# Substitutions in a minibinder designed against acylphosphatase

The target was an acylphosphatase from the Terrabacteria group.

Target sequence: MRRVRVTISGEVQGVGYRYTMQRVAERAGTVGWVRNLRDGRVEAEIEGTDAAVRDVLTWAAEGPRGGYVDDLSVQDLPPIGGDGFEVRRDG

Starting minibinder sequence: GLSPEEEAEIDRILARLVRANGGRLTDDDQDVLVAAMFMALDGDPESAAILVARHPRARRLLDAVREPRRSYSPRVRAALAVLLGDR

In silico complex, binder last:
């Protein structure tokens, strides 16, 4: 199991990013959460198998068609478990 | 991806939704609607339908575009039909 904290910059708010990530993460079988930050970035934590996390990160680097990603920063975390993938309140 | 004409159609749909909602969509409403429309356009109508079903406000907002103008491309019209549950 692998858990990551991800911070995404670019044109990533108001373009469907959070809710598209939720579906991608659910299909990959990962758990975690995603939220908008007040500075315009998106932040997420994603936990699953190495392959599932890689699949979500591959999508996250591209983002949805309506926006674009300038940078994707990844920090490894210890797995904590959990259930489902949540769109969380803004931070 | 989307042609410039299809992008313009999405912008017109969003403008109609803003008018129907008394002037402004919330950030969550816009995110849901944009995500659902792209899912449907990318050939993933099941994901689009699930997302709209999870967000009853998004479904009500989509009713403003139920009778799409003939100027919409066939691809955009098909996506709207999925989102409105017309299949």
């Amino acid at each position: 199991m692998r858990r990551v904290r991800v911070t995404i910059s670019g044109e990533v708010q108001g373009v469907g990013y959070r809710y598209t990530m939720q579906r991608v993460a659910e299909r990959a079988g990962t758990v975690g959460w995603v939220r908008n930050l007040r500075d315009g970035r998106v932040e997420a934590e994603i936990e699953g198998t190495d392959a599932a996390v890689r699949d979500v990160l591959t999508w996250a680097a591209e983002g949805p068609r309506g926006g674009y990603v300038d940078d994707l920063s990844v920090q490894d975390l210890p797995p904590i478990g959990g259930d489902g993938f949540e769109v969380r309140r803004d931070g | 991806g989307l042609s410039p004409e299809e992008e313009a159609e999405i912008d017109r749909i969003l403008a109609r939704l803003v008018r129907a909602n008394g002037g402004r969509l919330t950030d969550d409403d816009q995110d849901v609607l944009v995500a659902a429309m792209f899912m449907a356009l990318d050939g993933d109508p099941e994901s689009a339908a699930i997302l709209v079903a999870r967000h009853p406000r998004a479904r009500r907002l989509l009713d403003a575009v139920r009778e799409p103008r003939r100027s919409y491309s066939p691809r955009v019209r098909a996506a709207l039909a999925v989102l409105l549950g017309d299949r």

All structures, and the effect of every substitution, were predicted by computation rather than measured.

(1) The first step, M39I, left predicted affinity essentially unchanged. Met39, in the binder's second helix, lay against Arg23 of the target, and isoleucine did the same. Nearby, binder Ala35 came into contact with target Tyr19, binder Asp44 formed a salt bridge with Arg23, and binder Arg54 was no longer close to that arginine's positive charge. These shifts brought no net benefit, and either hydrophobic side chain appeared adequate here. The starting design remained the parent, meaning the best design so far and the one on which the next substitution was made.

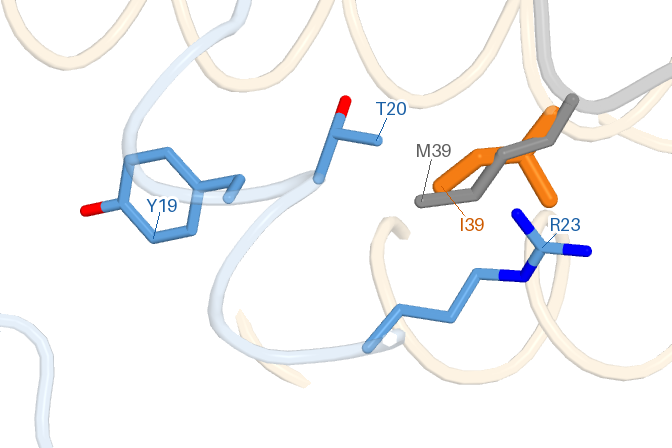
M39I with target Tyr19, Thr20 and Arg23, showing the old side chain in gray, the new one in orange and the target residues in blue. Dashes in these pictures mark polar contacts in a single prediction; the text goes by what most predictions agree on, which may be fewer bonds.

(2) D31I ranked far lower than the parent and was discarded. Asp31, in binder helix 2, had made hydrogen bonds to the backbone of the target's Gly14, Val15 and Gly16 loop, formed a salt bridge with Arg18, and rested against both glycines and Tyr19. With isoleucine, the binder could not be placed reliably on the target. A carboxylate can accept hydrogen bonds from backbone amides while pairing with an arginine, and the inability of a hydrocarbon side chain to do either probably explained the loss.

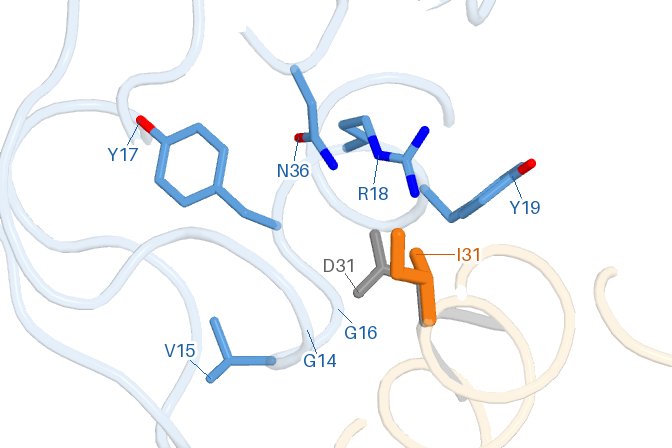
D31I, laid onto the parent's pose, with target Gly14, Val15, Gly16, Tyr17, Arg18, Tyr19 and Asn36.

(3) With S47Q, predicted affinity was much lower, so the parent was retained. Ser47, in binder helix 3, had formed a hydrogen bond with target Arg27. The variant gave no trustworthy model of the complex, leaving the contacts of the glutamine unknown. Glutamine can also form hydrogen bonds, and the serine's modest role did not explain so large a drop.

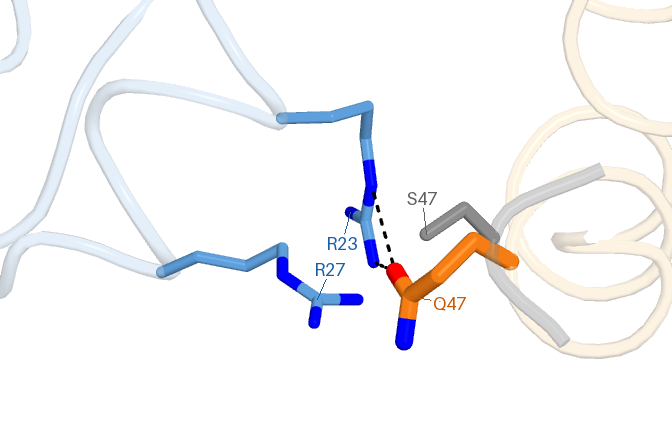
S47Q with target Arg23 and Arg27.

(4) S47Y, at the same position, ranked far higher and became the new parent. In place of the serine's hydrogen bond to target Arg27, the tyrosine lay against target Arg23 and made a hydrogen bond to Glu26 on the same helix. Binder Asp44 also gained a salt bridge with Arg23, while the close approach of binder Arg54 to that arginine disappeared. Both of these secondary changes had occurred in step 1 without benefit, which pointed to the tyrosine's own contacts as the source of the gain. Its ring probably offered a broad surface to the arginine while holding the hydroxyl within reach of the glutamate.

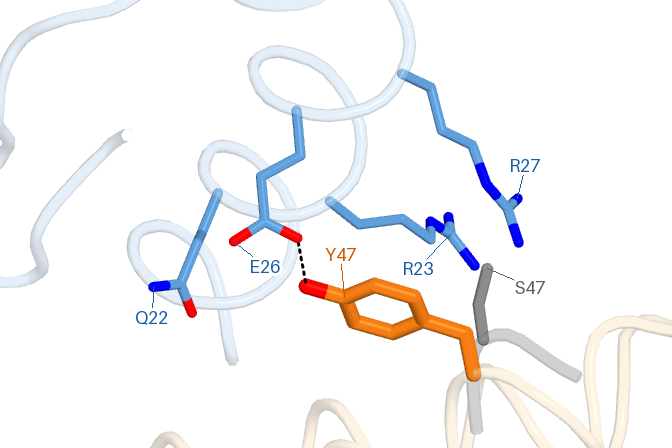
S47Y with target Gln22, Arg23, Glu26 and Arg27.

(5) D31V, made on the parent carrying Tyr47, gave a far lower predicted affinity and was not kept. Binder Asp31 had still been holding the target backbone from Gly14 to Gly16 and pairing with Arg18, and with valine no dependable binding arrangement emerged. Valine is closer to aspartate in size than isoleucine is, so the result suggested that the missing polar chemistry mattered more than bulk. The improvement in helix 3 did not make up for it.

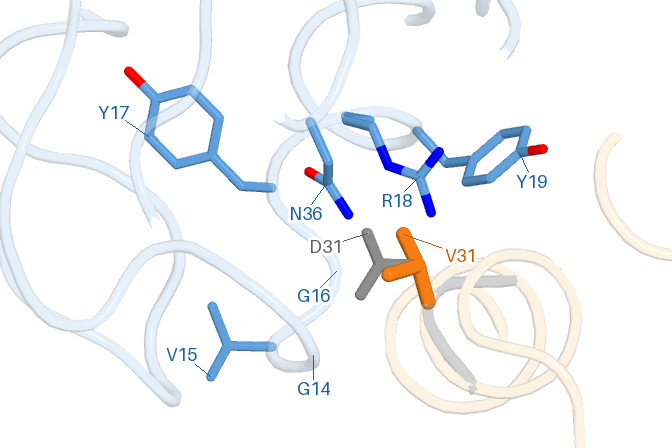
D31V, superimposed on the parent's pose, with target Gly14, Val15, Gly16, Tyr17, Arg18, Tyr19 and Asn36.

(6) The substitution D42P ranked lower, and the parent stood. Asp42, near the end of binder helix 2, had formed a salt bridge with Arg65 in a target loop, whereas proline made no lasting contact with the target. New packing of binder Asp44 against target Arg23, and of binder Tyr47 against target Glu26, did not compensate. Loss of the charge pair was a likely cause, although proline, which lacks a backbone amide hydrogen, may also have disturbed the helix.

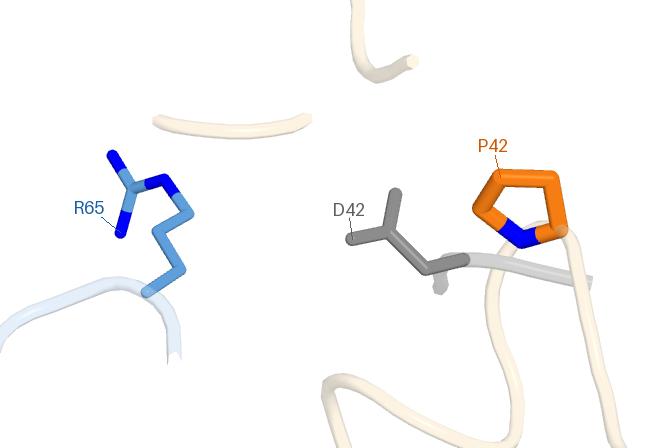
D42P with target Arg65.

(7) Predicted affinity was far lower for V32E, which was set aside. Val32, in binder helix 2, had rested against the ring of target Tyr19, and the glutamate variant could not be positioned with any certainty. In the starting design, binder Leu51 and His55 also touched this tyrosine, suggesting a partly enclosed site for the ring. A carboxylate there would probably have had to shed water while offering a poorer packing surface than valine.

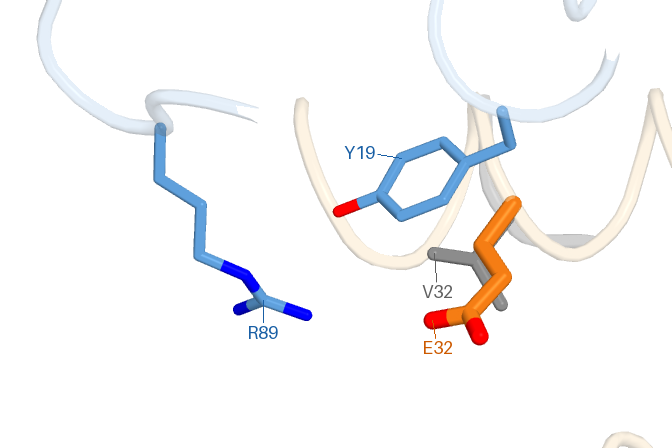
V32E with target Tyr19 and Arg89.

(8) Q30R ranked about level with the parent and did not replace it. Gln30, in binder helix 2, had made a hydrogen bond to the backbone of target Gly14, and arginine preserved that bond with no changes elsewhere. Both side chains are long, flexible hydrogen bond donors, which may be why they were interchangeable despite the difference in charge.

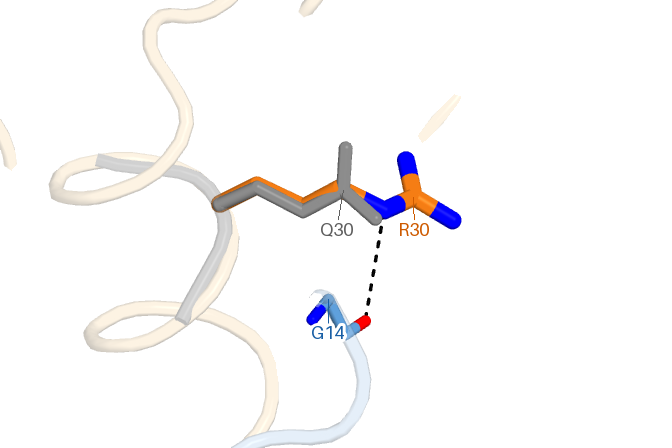
Q30R with target Gly14.

(9) V34R lowered predicted affinity and was dropped. Val34, about a helical turn beyond Asp31 in the binder, had sat against target Val15 and Gly16. Arginine kept only the contact with Val15, and the hydrogen bond from binder Gln30 to target Gly14 was lost as well. A compact nonpolar side chain seemed to let helix 2 fit against this loop more closely than a long, charged one did.

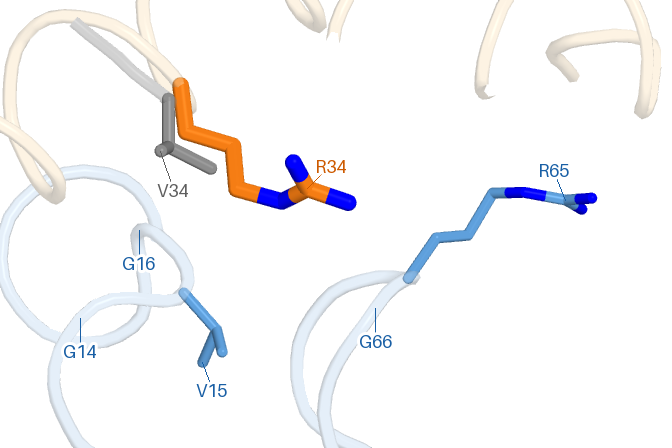
V34R with target Gly14, Val15, Gly16, Arg65 and Gly66.

(10) The R54N variant ranked lower than the parent, which was kept. Arg54, in binder helix 3, had formed a salt bridge with target Glu26, but the shorter, neutral asparagine had no consistent contact with the target. Binder His55 gained a hydrogen bond to target Tyr19, apparently too little to offset the loss. The position seemed to benefit from the reach and positive charge needed to engage Glu26.

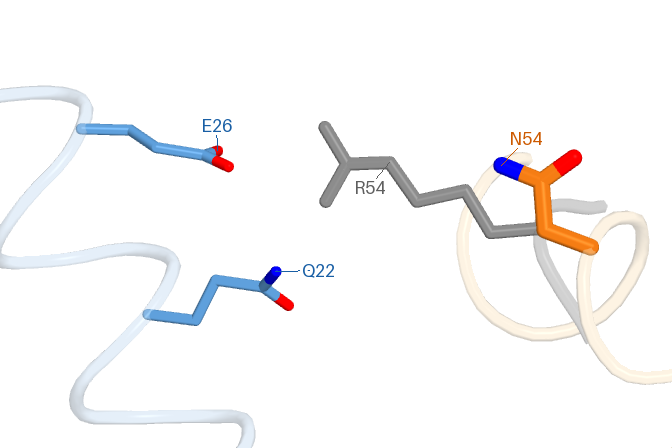
R54N with target Gln22 and Glu26.

(11) L14F gave a higher predicted affinity and was carried forward with S47Y as the new parent. Position 14 lay in binder helix 1, where neither leucine nor phenylalanine made sustained contact with the target. Elsewhere, binder Tyr47 extended its packing to target Arg27, and binder Arg75 came near target Arg65, an approach of like charges that would ordinarily be unfavorable. The larger ring may have adjusted how the binder's helices packed together, but the contacts did not establish a cause.

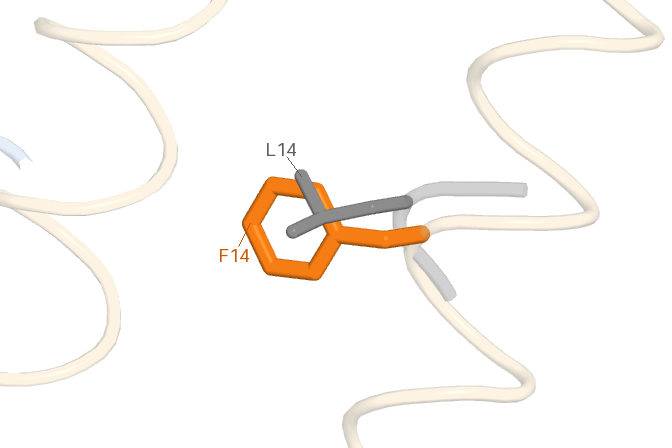
L14F, with no target residue near enough to be drawn.

(12) D31M ranked far lower than the new parent and was rejected. Whereas binder Asp31 had engaged the target's Gly14 to Gly16 backbone, Arg18 and Tyr19, the methionine variant yielded no convincing complex. Methionine is unbranched, flexible and well suited to helices, so the branched shapes of isoleucine and valine were unlikely to have been the main problem in steps 2 and 5. All three were nonpolar replacements for a carboxylate.

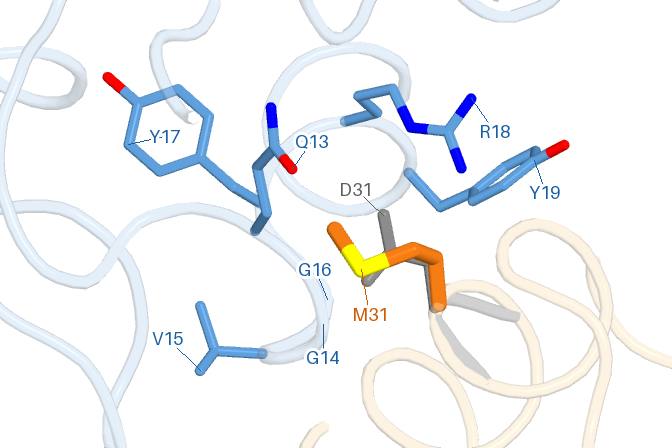
D31M, laid onto the parent's pose, with target Gln13, Gly14, Val15, Gly16, Tyr17, Arg18 and Tyr19.

(13) Y47S, which restored the original residue while keeping Phe14, made predicted affinity much lower, and the tyrosine stayed. In the parent, binder Tyr47 lay across target Arg23, Glu26 and Arg27 and hydrogen bonded to Glu26. With serine, the binder's placement became uncertain, even though the starting design had adopted a defined pose with that residue. The contacts did not account for this difference, but the direction of the change agreed with step 4 and suggested that serine was too small to span this face of the target helix.

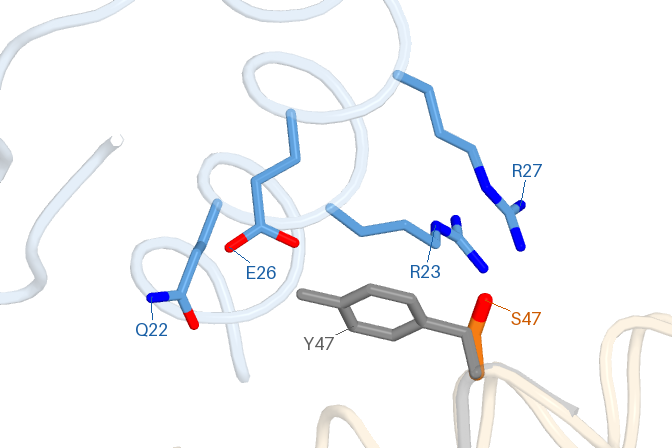
Y47S, superimposed on the parent's pose, with target Gln22, Arg23, Glu26 and Arg27.

(14) D44E ranked lower and was not adopted. Asp44, in the binder loop between helices 2 and 3, had formed salt bridges with target Arg23 and Arg27, and glutamate retained both. However, binder Met39 lost contact with target Thr20, as did binder Tyr47 with target Arg27. Binder Asp31 gained packing against target Arg18, and binder Arg75 was no longer near target Arg65, but neither change rescued the variant. Accommodating an extra methylene group within the same charge pairs may have loosened the neighboring packing.

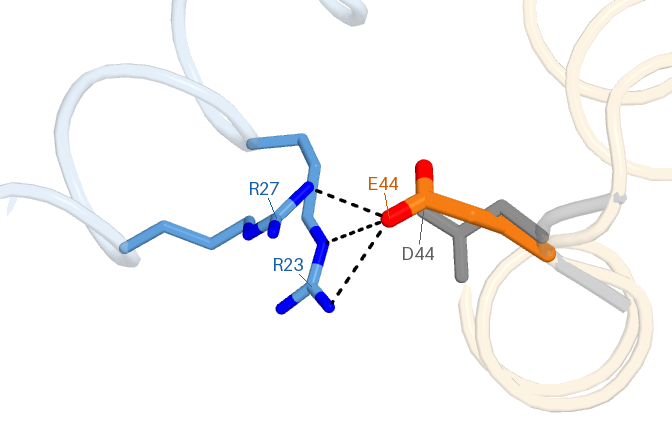
D44E with target Arg23 and Arg27.

(15) For Y47D, predicted affinity was lower, leaving the parent in place. The aspartate touched target Arg23 and Arg27 and formed salt bridges with both, but gave up the tyrosine's packing and hydrogen bond with Glu26. Binder Ile50 gained contact with Arg23, while binder Asp44 lost its bridge to that arginine and binder Arg54 again lay close to it. Binder Gln30 also ceased to pack against target Gly14. The new carboxylate may have partly competed with Asp44, so charge complementarity, though less costly than a return to serine, did not match the aromatic ring.

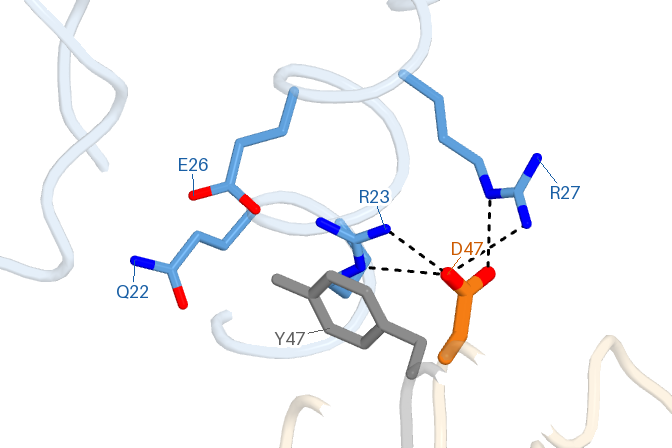
Y47D with target Gln22, Arg23, Glu26 and Arg27.

(16) V32R ranked far lower and was abandoned. Binder Val32 had been in contact with target Tyr19, and no reliable bound structure was obtained with arginine. Although arginine can stack on aromatic rings, it fared poorly here, as glutamate had in step 7. Large losses with both signs of charge suggested a need for a small nonpolar side chain, though these variants could not separate the effect of charge from that of length.

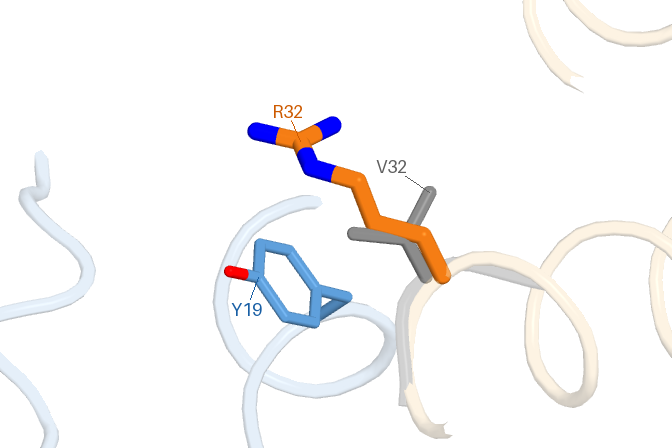
V32R with target Tyr19.

(17) D31E had a lower predicted affinity than the parent and was not retained. Glutamate preserved the salt bridge with target Arg18 and the packing against Gly14, Gly16 and Tyr19, but of the backbone hydrogen bonds only that to Gly14 survived. Binder Gln30 lost its packing against Gly14, and binder Val34 and Ala35 lost theirs against Gly16. Keeping the carboxylate probably made this substitution milder than the nonpolar ones, while the longer side chain appeared to hold helix 2 less snugly against the loop.

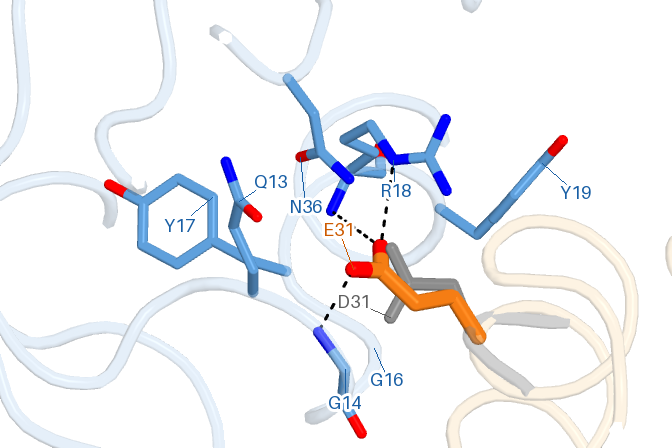
D31E with target Gln13, Gly14, Gly16, Tyr17, Arg18, Tyr19 and Asn36.

The best design overall was L14F+S47Y, which ranked far higher than the starting design and had a confidently predicted interface.

Final minibinder sequence: GLSPEEEAEIDRIFARLVRANGGRLTDDDQDVLVAAMFMALDGDPEYAAILVARHPRARRLLDAVREPRRSYSPRVRAALAVLLGDR

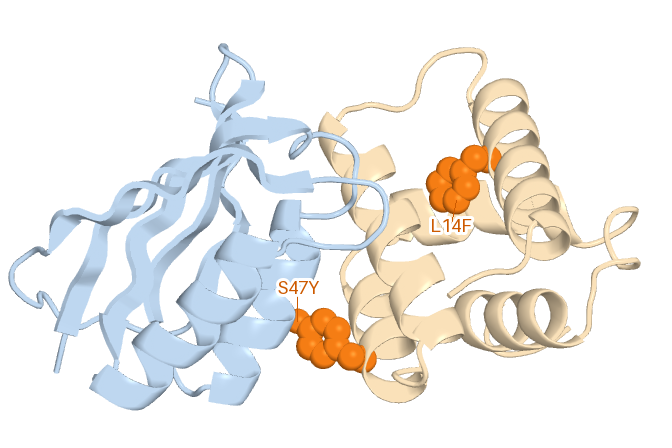
The whole final complex, with the target in pale blue, the binder in pale orange and the side chains changed by L14F+S47Y as orange spheres.

Taken together, the predictions favored a binder anchored by aspartate at position 31, where a short acidic side chain could engage both the target's Gly14 to Gly16 backbone and Arg18. Around it they favored compact nonpolar residues, with binder Val32 against target Tyr19 and binder Val34 against target Val15 and Gly16. The other main site was binder position 47, where tyrosine, spanning target Arg23, Glu26 and Arg27, was the best residue tried. Supporting salt bridges called for aspartate at binder position 42 to meet target Arg65, aspartate at 44 to meet Arg23 and Arg27, and arginine at 54 to meet Glu26. Away from the interface, phenylalanine was preferred to leucine at binder position 14. Position 30 accepted glutamine or arginine, and position 39 methionine or isoleucine.

The predictions weighed most heavily against nonpolar residues at binder position 31, long charged residues at 32, and serine or glutamine at 47. They also disfavored arginine at 34, aspartate in place of Tyr47, the removal of salt bridges by D42P or R54N, and the lengthening of Asp31 or Asp44 to glutamate. On this arginine-rich surface, higher predicted affinity depended on the length and shape of a side chain as well as on its charge.